The starting design was a 91-residue minibinder that lay with two of its helices against a YugN-like family protein from Priestia.

Target sequence: MKFEYAKFDSLKVDLDLLDEIMHQFGLVRAGQWDYERVTYDRKFEFQRDTFYLRVQGHAISGDVGGRHAVIHLMTPLLGKHYYPHGVEYGDGEYFPPSLVEQCEKILTQIKSQLETVQL

Starting binder sequence: SRYRRYQRYRKYYRVLILIVQNMKGAEKRREFIRRFREFLDEVVEEEEEEGEEIDEEELMDAFEEFFLEAAEELGGVSKEKVREIVEEVRQ

Here is the predicted structure of the unmutated complex.
């Protein structure tokens, strides 16, 4: 599912500040090397199901391997992991209402901090 | 690498975030962040030129001096508040 009401697509943040803020909320950046894109994921286990809150962004100044990269954030996603196929972020997936509410609270807090440090 | 340098300086980014959160004025916050990025570049260049890392205590003292000077020049946050934040993170 998409969190379009979060309005993350207006945010432009220095990559290092973005990394630090995301880490504070348990969103971990993938170790894979990419020059233009960052992906942050937080794993949720709810009963027997696994879900991922995902925040992505792309470099609009510099690149992810360089200094002073500026990241333009994208709309956050919530996905469900289906063994062995992977994570499904598409429309029509069922998500527990309590998990959705938790993710919305986390995203509100993240946005508040990012707005304070945005460029 | 950039990731390795980020890990080395994480506590100073944490101090920066805490200071900016206590700072009034969006333009002052952006200028504080811009000056921090410039200061960090100077530190990184010095370490690369010398081929070795600055002592951790000496590094913390250098960043504290930067934060106090920037706060005094820009306003929007008190030096006393900056000292409190640095001390919290120094632990």
């Amino acid at each position: 599912m998409k969190f379009e009401y979060a309005k993350f697509d207006s945010l432009k943040v220095d990559l290092d500040l973005l990394d630090e803020i995301m880490h504070q909320f348990g969103l971990v950046r993938a170790g894979q090397w990419d020059y233009e894109r960052v992906t942050y994921d937080r794993k949720f286990e709810f009963q027997r199901d696994t879900f991922y809150l995902r925040v992505q962004g792309h470099a609009i100044s510099g690149d992810v391997g360089g200094r002073h990269a500026v990241i333009h954030l994208m709309t956050p996603l919530l996905g469900k992991h289906y063994y062995p196929h992977g994570v499904e972020y598409g429309d029509g997936e069922y998500f527990p209402p309590s998990l959705v509410e938790q993710c919305e609270k986390i995203l509100t807090q993240i946005k508040s901090q990012l707005e304070t440090v945005q460029l | 690498s950039r990731y390795r340098r980020y890990q080395r300086y994480r506590k100073y980014y944490r101090v920066l975030i805490l200071i900016v959160q206590n700072m009034k004025g969006a333009e002052k916050r952006r200028e504080f962040i811009r000056r921090f990025r410039e200061f960090l570049d100077e530190v990184v260049e010095e370490e690369e030129e010398e081929g070795e890392e600055i002592d951790e205590e000496e590094l913390m003292d250098a960043f504290e001096e930067f934060f106090l000077e920037a706060a005094e020049e820009l306003g929007g946050v008190s030096k006393e508040k900056v000292r409190e934040i640095v001390e919290e993170v120094r632990q």

Binder helix 1 ran along a target helix bearing the acidic D16, D19 and E20 and the hydrophobic L17 and I21. Binder helix 2 reached the target's C-terminal residues on one side, and target D14, R67 and H68 on the other. All structures and effects were computed rather than measured, by comparing predicted interfaces. Each variant was made from and judged against the reference, meaning the best design up to that point.

Y13F, in binder helix 1, left the prediction essentially unchanged. The tyrosine had rested against target D16 and L17 and formed a hydrogen bond with D16. Phenylalanine kept both contacts without that bond, and binder R37 lost its bond to the backbone of target H68. The hydroxyl appeared dispensable, but the mutation was not kept.

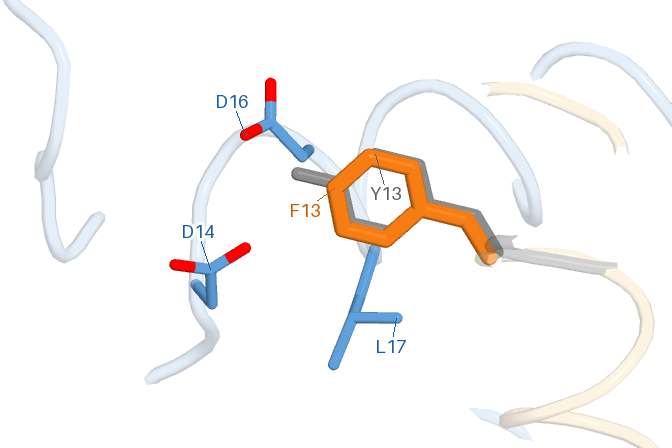
Binder Y13F beside target D14, D16 and L17, with the old side chain gray, the new one orange and target residues blue. Each close-up shows one of several predicted models, with close polar atoms joined by dashes; the text follows the consensus of the predictions, so the two can differ.

R30Q, in binder helix 2, was also neutral. Arginine had leaned on the target's last residue, L119, whereas glutamine only grazed Q118 and L119. This contact with the target's tail probably contributed little.

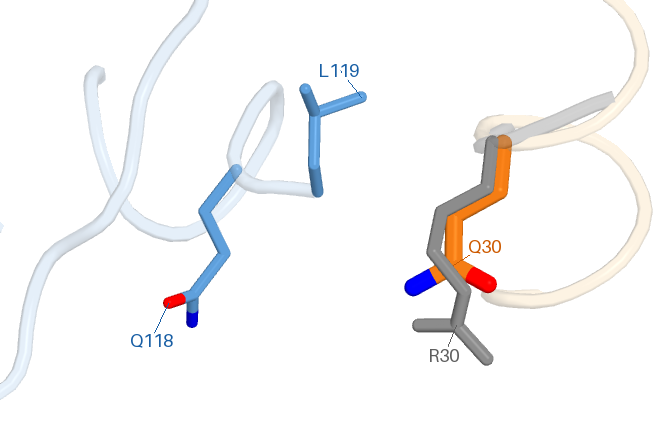
Binder R30Q near target Q118 and L119.

R14D, in helix 1, produced a predicted loss. The arginine had made only glancing contact with target E20, yet the variant could not be placed reliably on the target. A carboxylate so near an acidic surface may have been repelled.

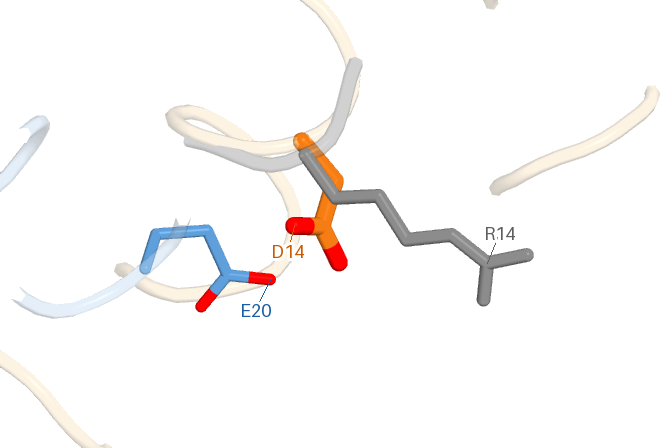
Binder R14D with target E20.

With Y13K, the result was again a predicted loss. No dependable binding mode emerged once lysine replaced the ring that had covered target D16 and L17. Although its charge complemented D16, the slender, flexible lysine was probably a poor substitute for a broad, flat side chain.

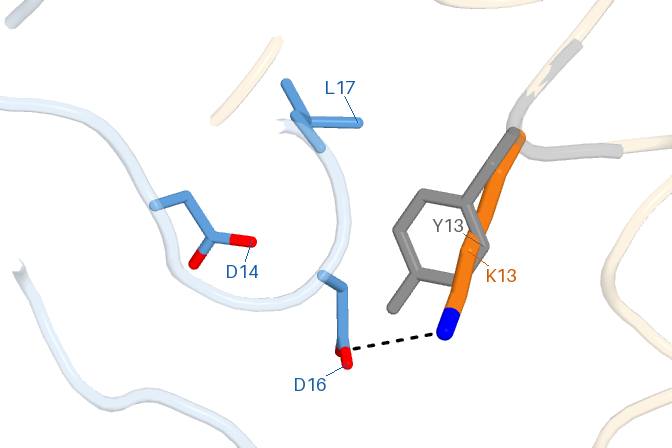
Binder Y13K beside target D14, D16 and L17.

Y13R made no appreciable difference. Arginine preserved the contacts with target D16 and L17 and formed a salt bridge to D16, its flat guanidinium perhaps imitating the ring better than lysine could. Binder R2, however, lost its own bridge to D16 and its contact with target L15, and binder Y6 lay less closely against target E20, which may have offset the new pairing.

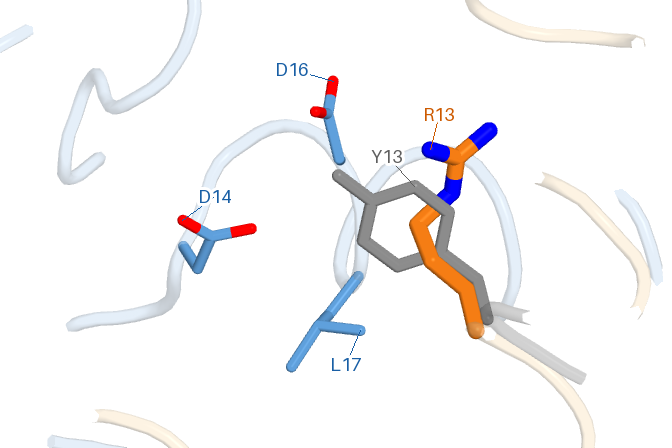
Binder Y13R with target D14, D16 and L17.

A predicted loss followed from R29M in helix 2. Arginine had donated a hydrogen bond to the backbone of target T116, near the end of a helix, where carbonyls are often free to accept one. Methionine could not do so, a plausible cause, although the variant's placement was too uncertain to show its contacts.

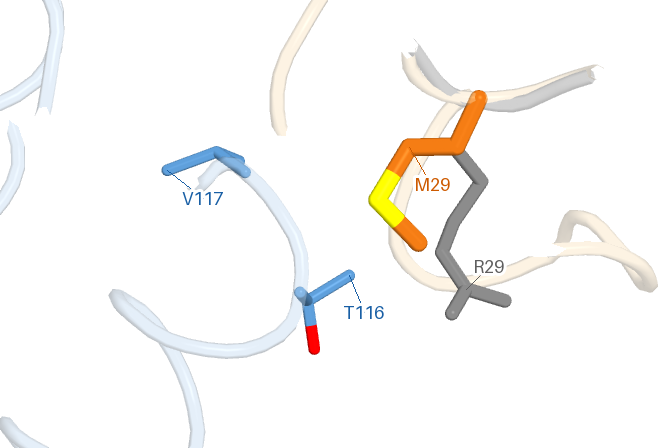
Binder R29M, overlaid on the earlier design's pose, with target T116 and V117.

Y6F, in helix 1, came out level with the reference. Phenylalanine lay across target D16, D19 and E20 as tyrosine had, but gave up the hydrogen bonds to the side chain and backbone of E20. The ring seemed to matter more than its hydroxyl.

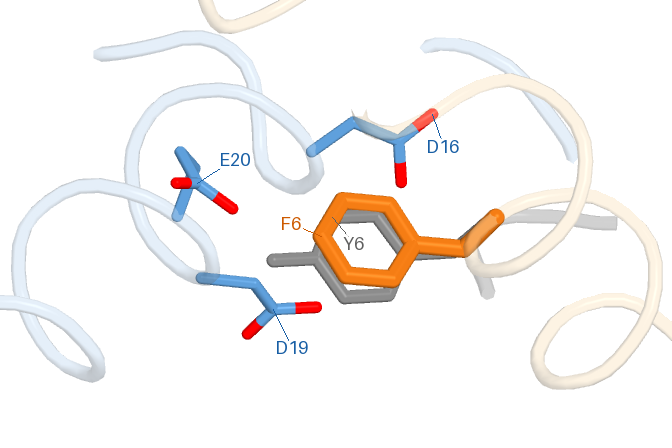
Binder Y6F against target D16, D19 and E20.

R5N, one residue earlier, brought neither gain nor loss. It removed a positive charge from beside target R67, and the asparagine found no lasting partner. Binder V44 came against R67, while binder Y6 eased away from target E20. Relieving the apparent repulsion thus gave no net benefit.

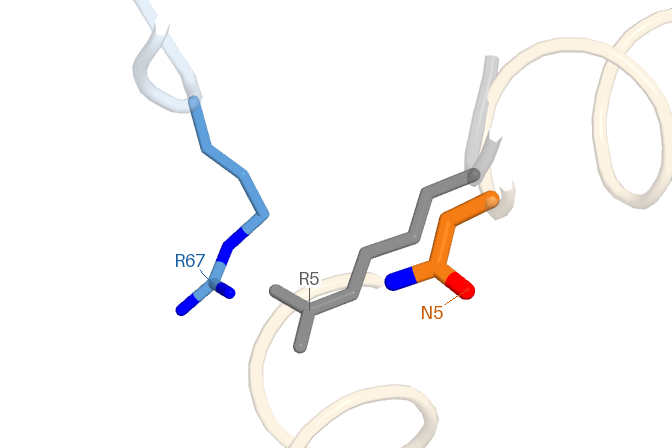
Binder R5N near target R67.

Shortening a helix 1 side chain with I17V caused a predicted loss. Isoleucine had nestled among target L17, E20 and I21, whereas valine merely skimmed these and Q24. Close contacts of binder Y6 with target E20 and of binder R30 with target L119 also disappeared. This hydrophobic patch apparently needed the reach of isoleucine's extra carbon.

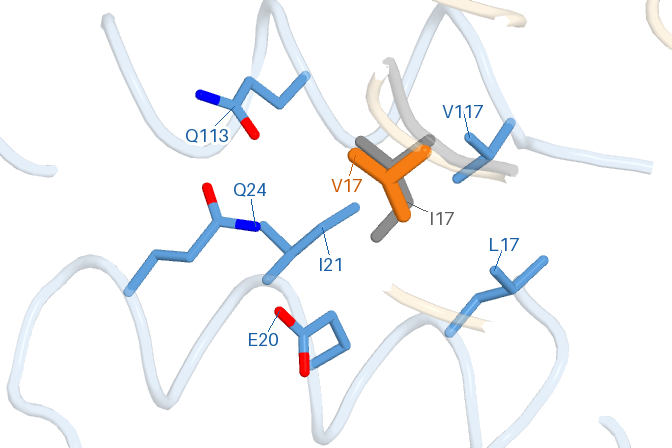
Binder I17V among target L17, E20, I21, Q24, Q113 and V117.

Y6W gave a predicted gain and replaced the starting design as the reference. Tryptophan kept the contacts with target D16, D19 and E20, extended to H23, and exchanged tyrosine's hydrogen bonds to E20 for one to the backbone of D16. Binder Y13 also reached target E20. The larger ring system, with its own NH donor, probably fitted this face of the helix more fully.

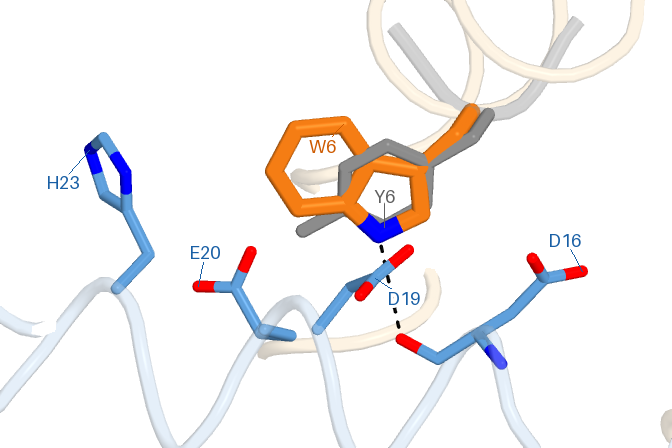
Binder Y6W against target D16, D19, E20 and H23.

On that background, R5F had no clear effect. Phenylalanine touched target R67 as arginine had, without the like charge, but binder L16 lost contact with target L17 and binder R37 lost its bond to the backbone of target H68. As with asparagine, removing the charge did not help, and binder R5 was retained.

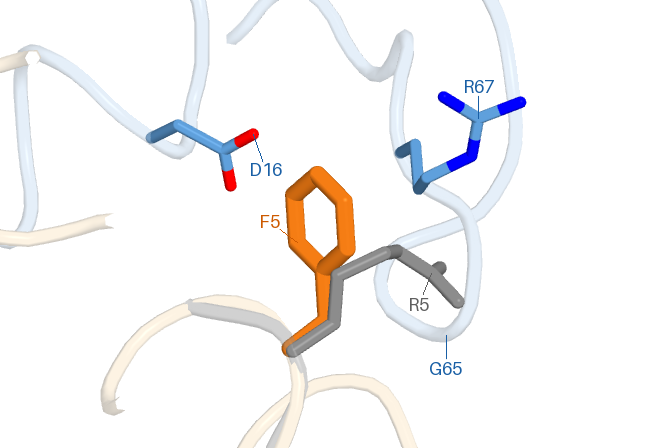
Binder R5F near target D16, G65 and R67.

R2Y, at the start of helix 1, yielded a predicted gain and was carried forward alongside Y6W. Arginine had touched target L15 and G65 and formed salt bridges with D16 and D19, but sat close to the positive target R29. Tyrosine lay against target L15 and D16 and formed a hydrogen bond with D19. Binder R37 gained a bridge to target D16 while loosening its hold on H68, binder Q21 settled against target Q113, and binder L16 parted from target L17. A neutral ring may have suited this site of mixed charge and left D16 freer to pair with binder R37.

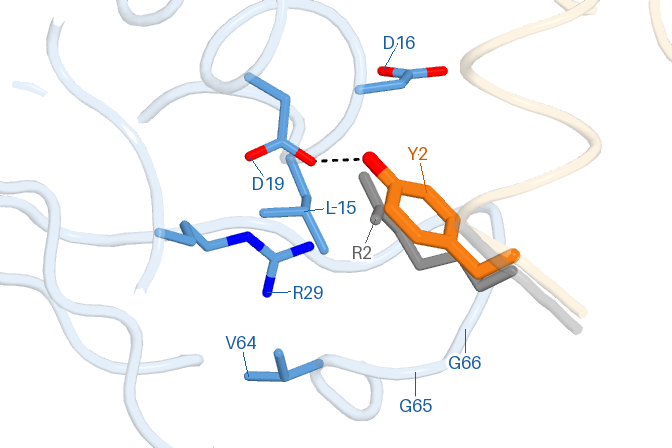
Binder R2Y with target L15, D16, D19, R29 and G65.

The reversion W6Y led to a large predicted loss. Tyrosine recovered its hydrogen bonds to target E20 but lacked tryptophan's contacts with D16 and H23 and its bond to the D16 backbone. This supported the value of the indole with binder Y2 also present, and W6 stayed.

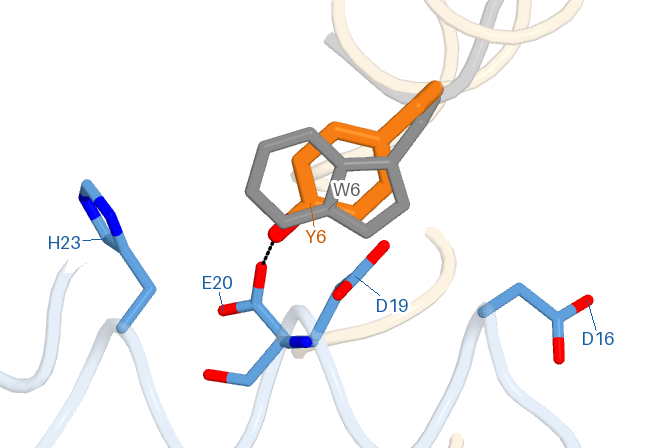
Binder W6Y against target D16, D19, E20 and H23.

R10M, one turn further along helix 1, likewise incurred a large predicted loss. Methionine touched target H23 but could not replace arginine's salt bridge to E20, and binder W6 lost both its contact with target D16 and the backbone bond there. The arginine may therefore have both paired with the acidic surface and steadied the neighboring tryptophan.

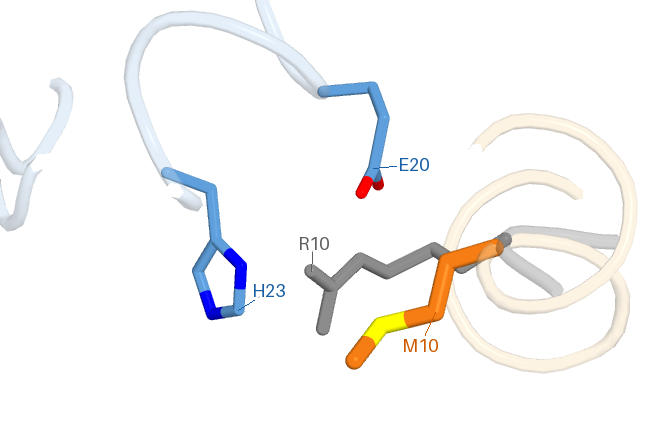
Binder R10M beside target E20 and H23.

Y13F, now made in the presence of binder Y2 and W6, registered a predicted gain and became the reference. Phenylalanine retained the contacts with target D16, L17 and E20 without the hydrogen bond to D16. Binder L16 returned to target L17, while binder Y2 lost contact with target D16 and binder R37 lost a hydrogen bond to target H68. Closer hydrophobic contact around L17 may have helped, though the contacts did not fully explain why a previously neutral mutation was favored here.

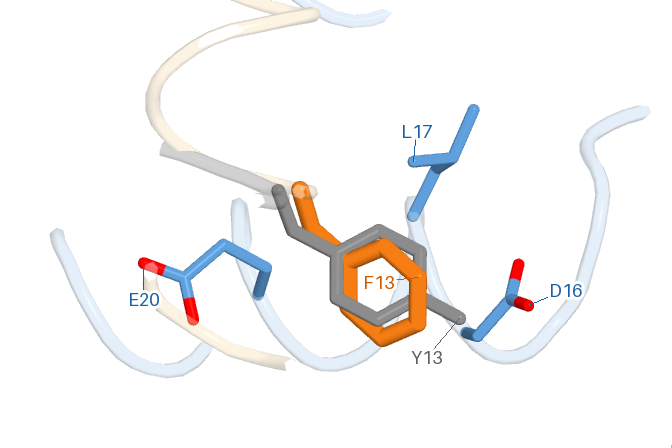
Binder Y13F against target D16, L17 and E20.

R14K was indistinguishable from the reference and was not adopted. Lysine rested against target E20, where arginine had only brushed E20 and Q24. Together with the loss for aspartate, this suggested that charge mattered more here than the shape of the side chain.

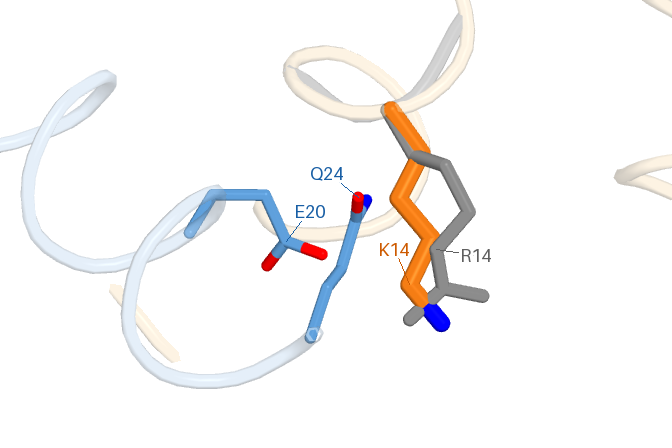
Binder R14K near target E20 and Q24.

The best design overall carried R2Y, Y6W and Y13F. It showed a large predicted gain over the start, and its interface was modelled with confidence.

Final binder sequence: SYYRRWQRYRKYFRVLILIVQNMKGAEKRREFIRRFREFLDEVVEEEEEEGEEIDEEELMDAFEEFFLEAAEELGGVSKEKVREIVEEVRQ

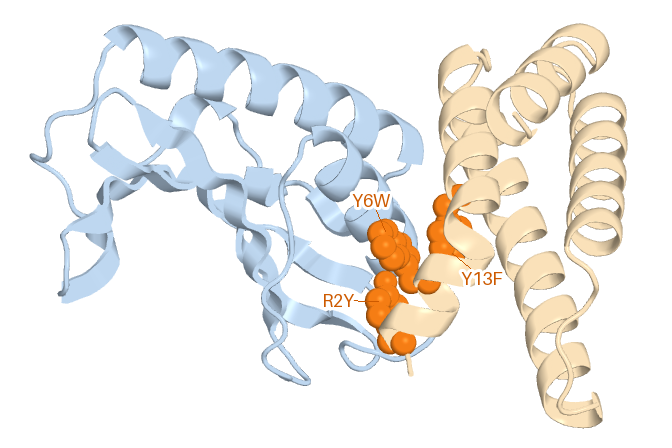
The final complex, with the target pale blue, the binder pale orange and the side chains changed by R2Y, Y6W and Y13F as orange spheres.

Taken together, the predictions favored a binder helix presenting aromatic and basic residues to the target surface from L15 to H23. The preferred rings were tyrosine at binder position 2, beside target L15 and D19; tryptophan at position 6, spanning target D16 to H23; and, once those were present, phenylalanine at position 13, over target L17. Arginine was favored at binder position 10 to pair with target E20, isoleucine at 17 to reach target L17 and I21, and either arginine or lysine at 14. In helix 2, binder R37 bridged target D14 and D16 but was never varied, and binder R29 was preferred to methionine despite lacking a steady contact in the final model. Binder positions 5 and 30 tolerated the replacements tried. The predictions disfavored an acid at binder position 14, lysine at 13, valine at 17, a return to the smaller ring at 6, and methionine in place of arginine at 10 or 29.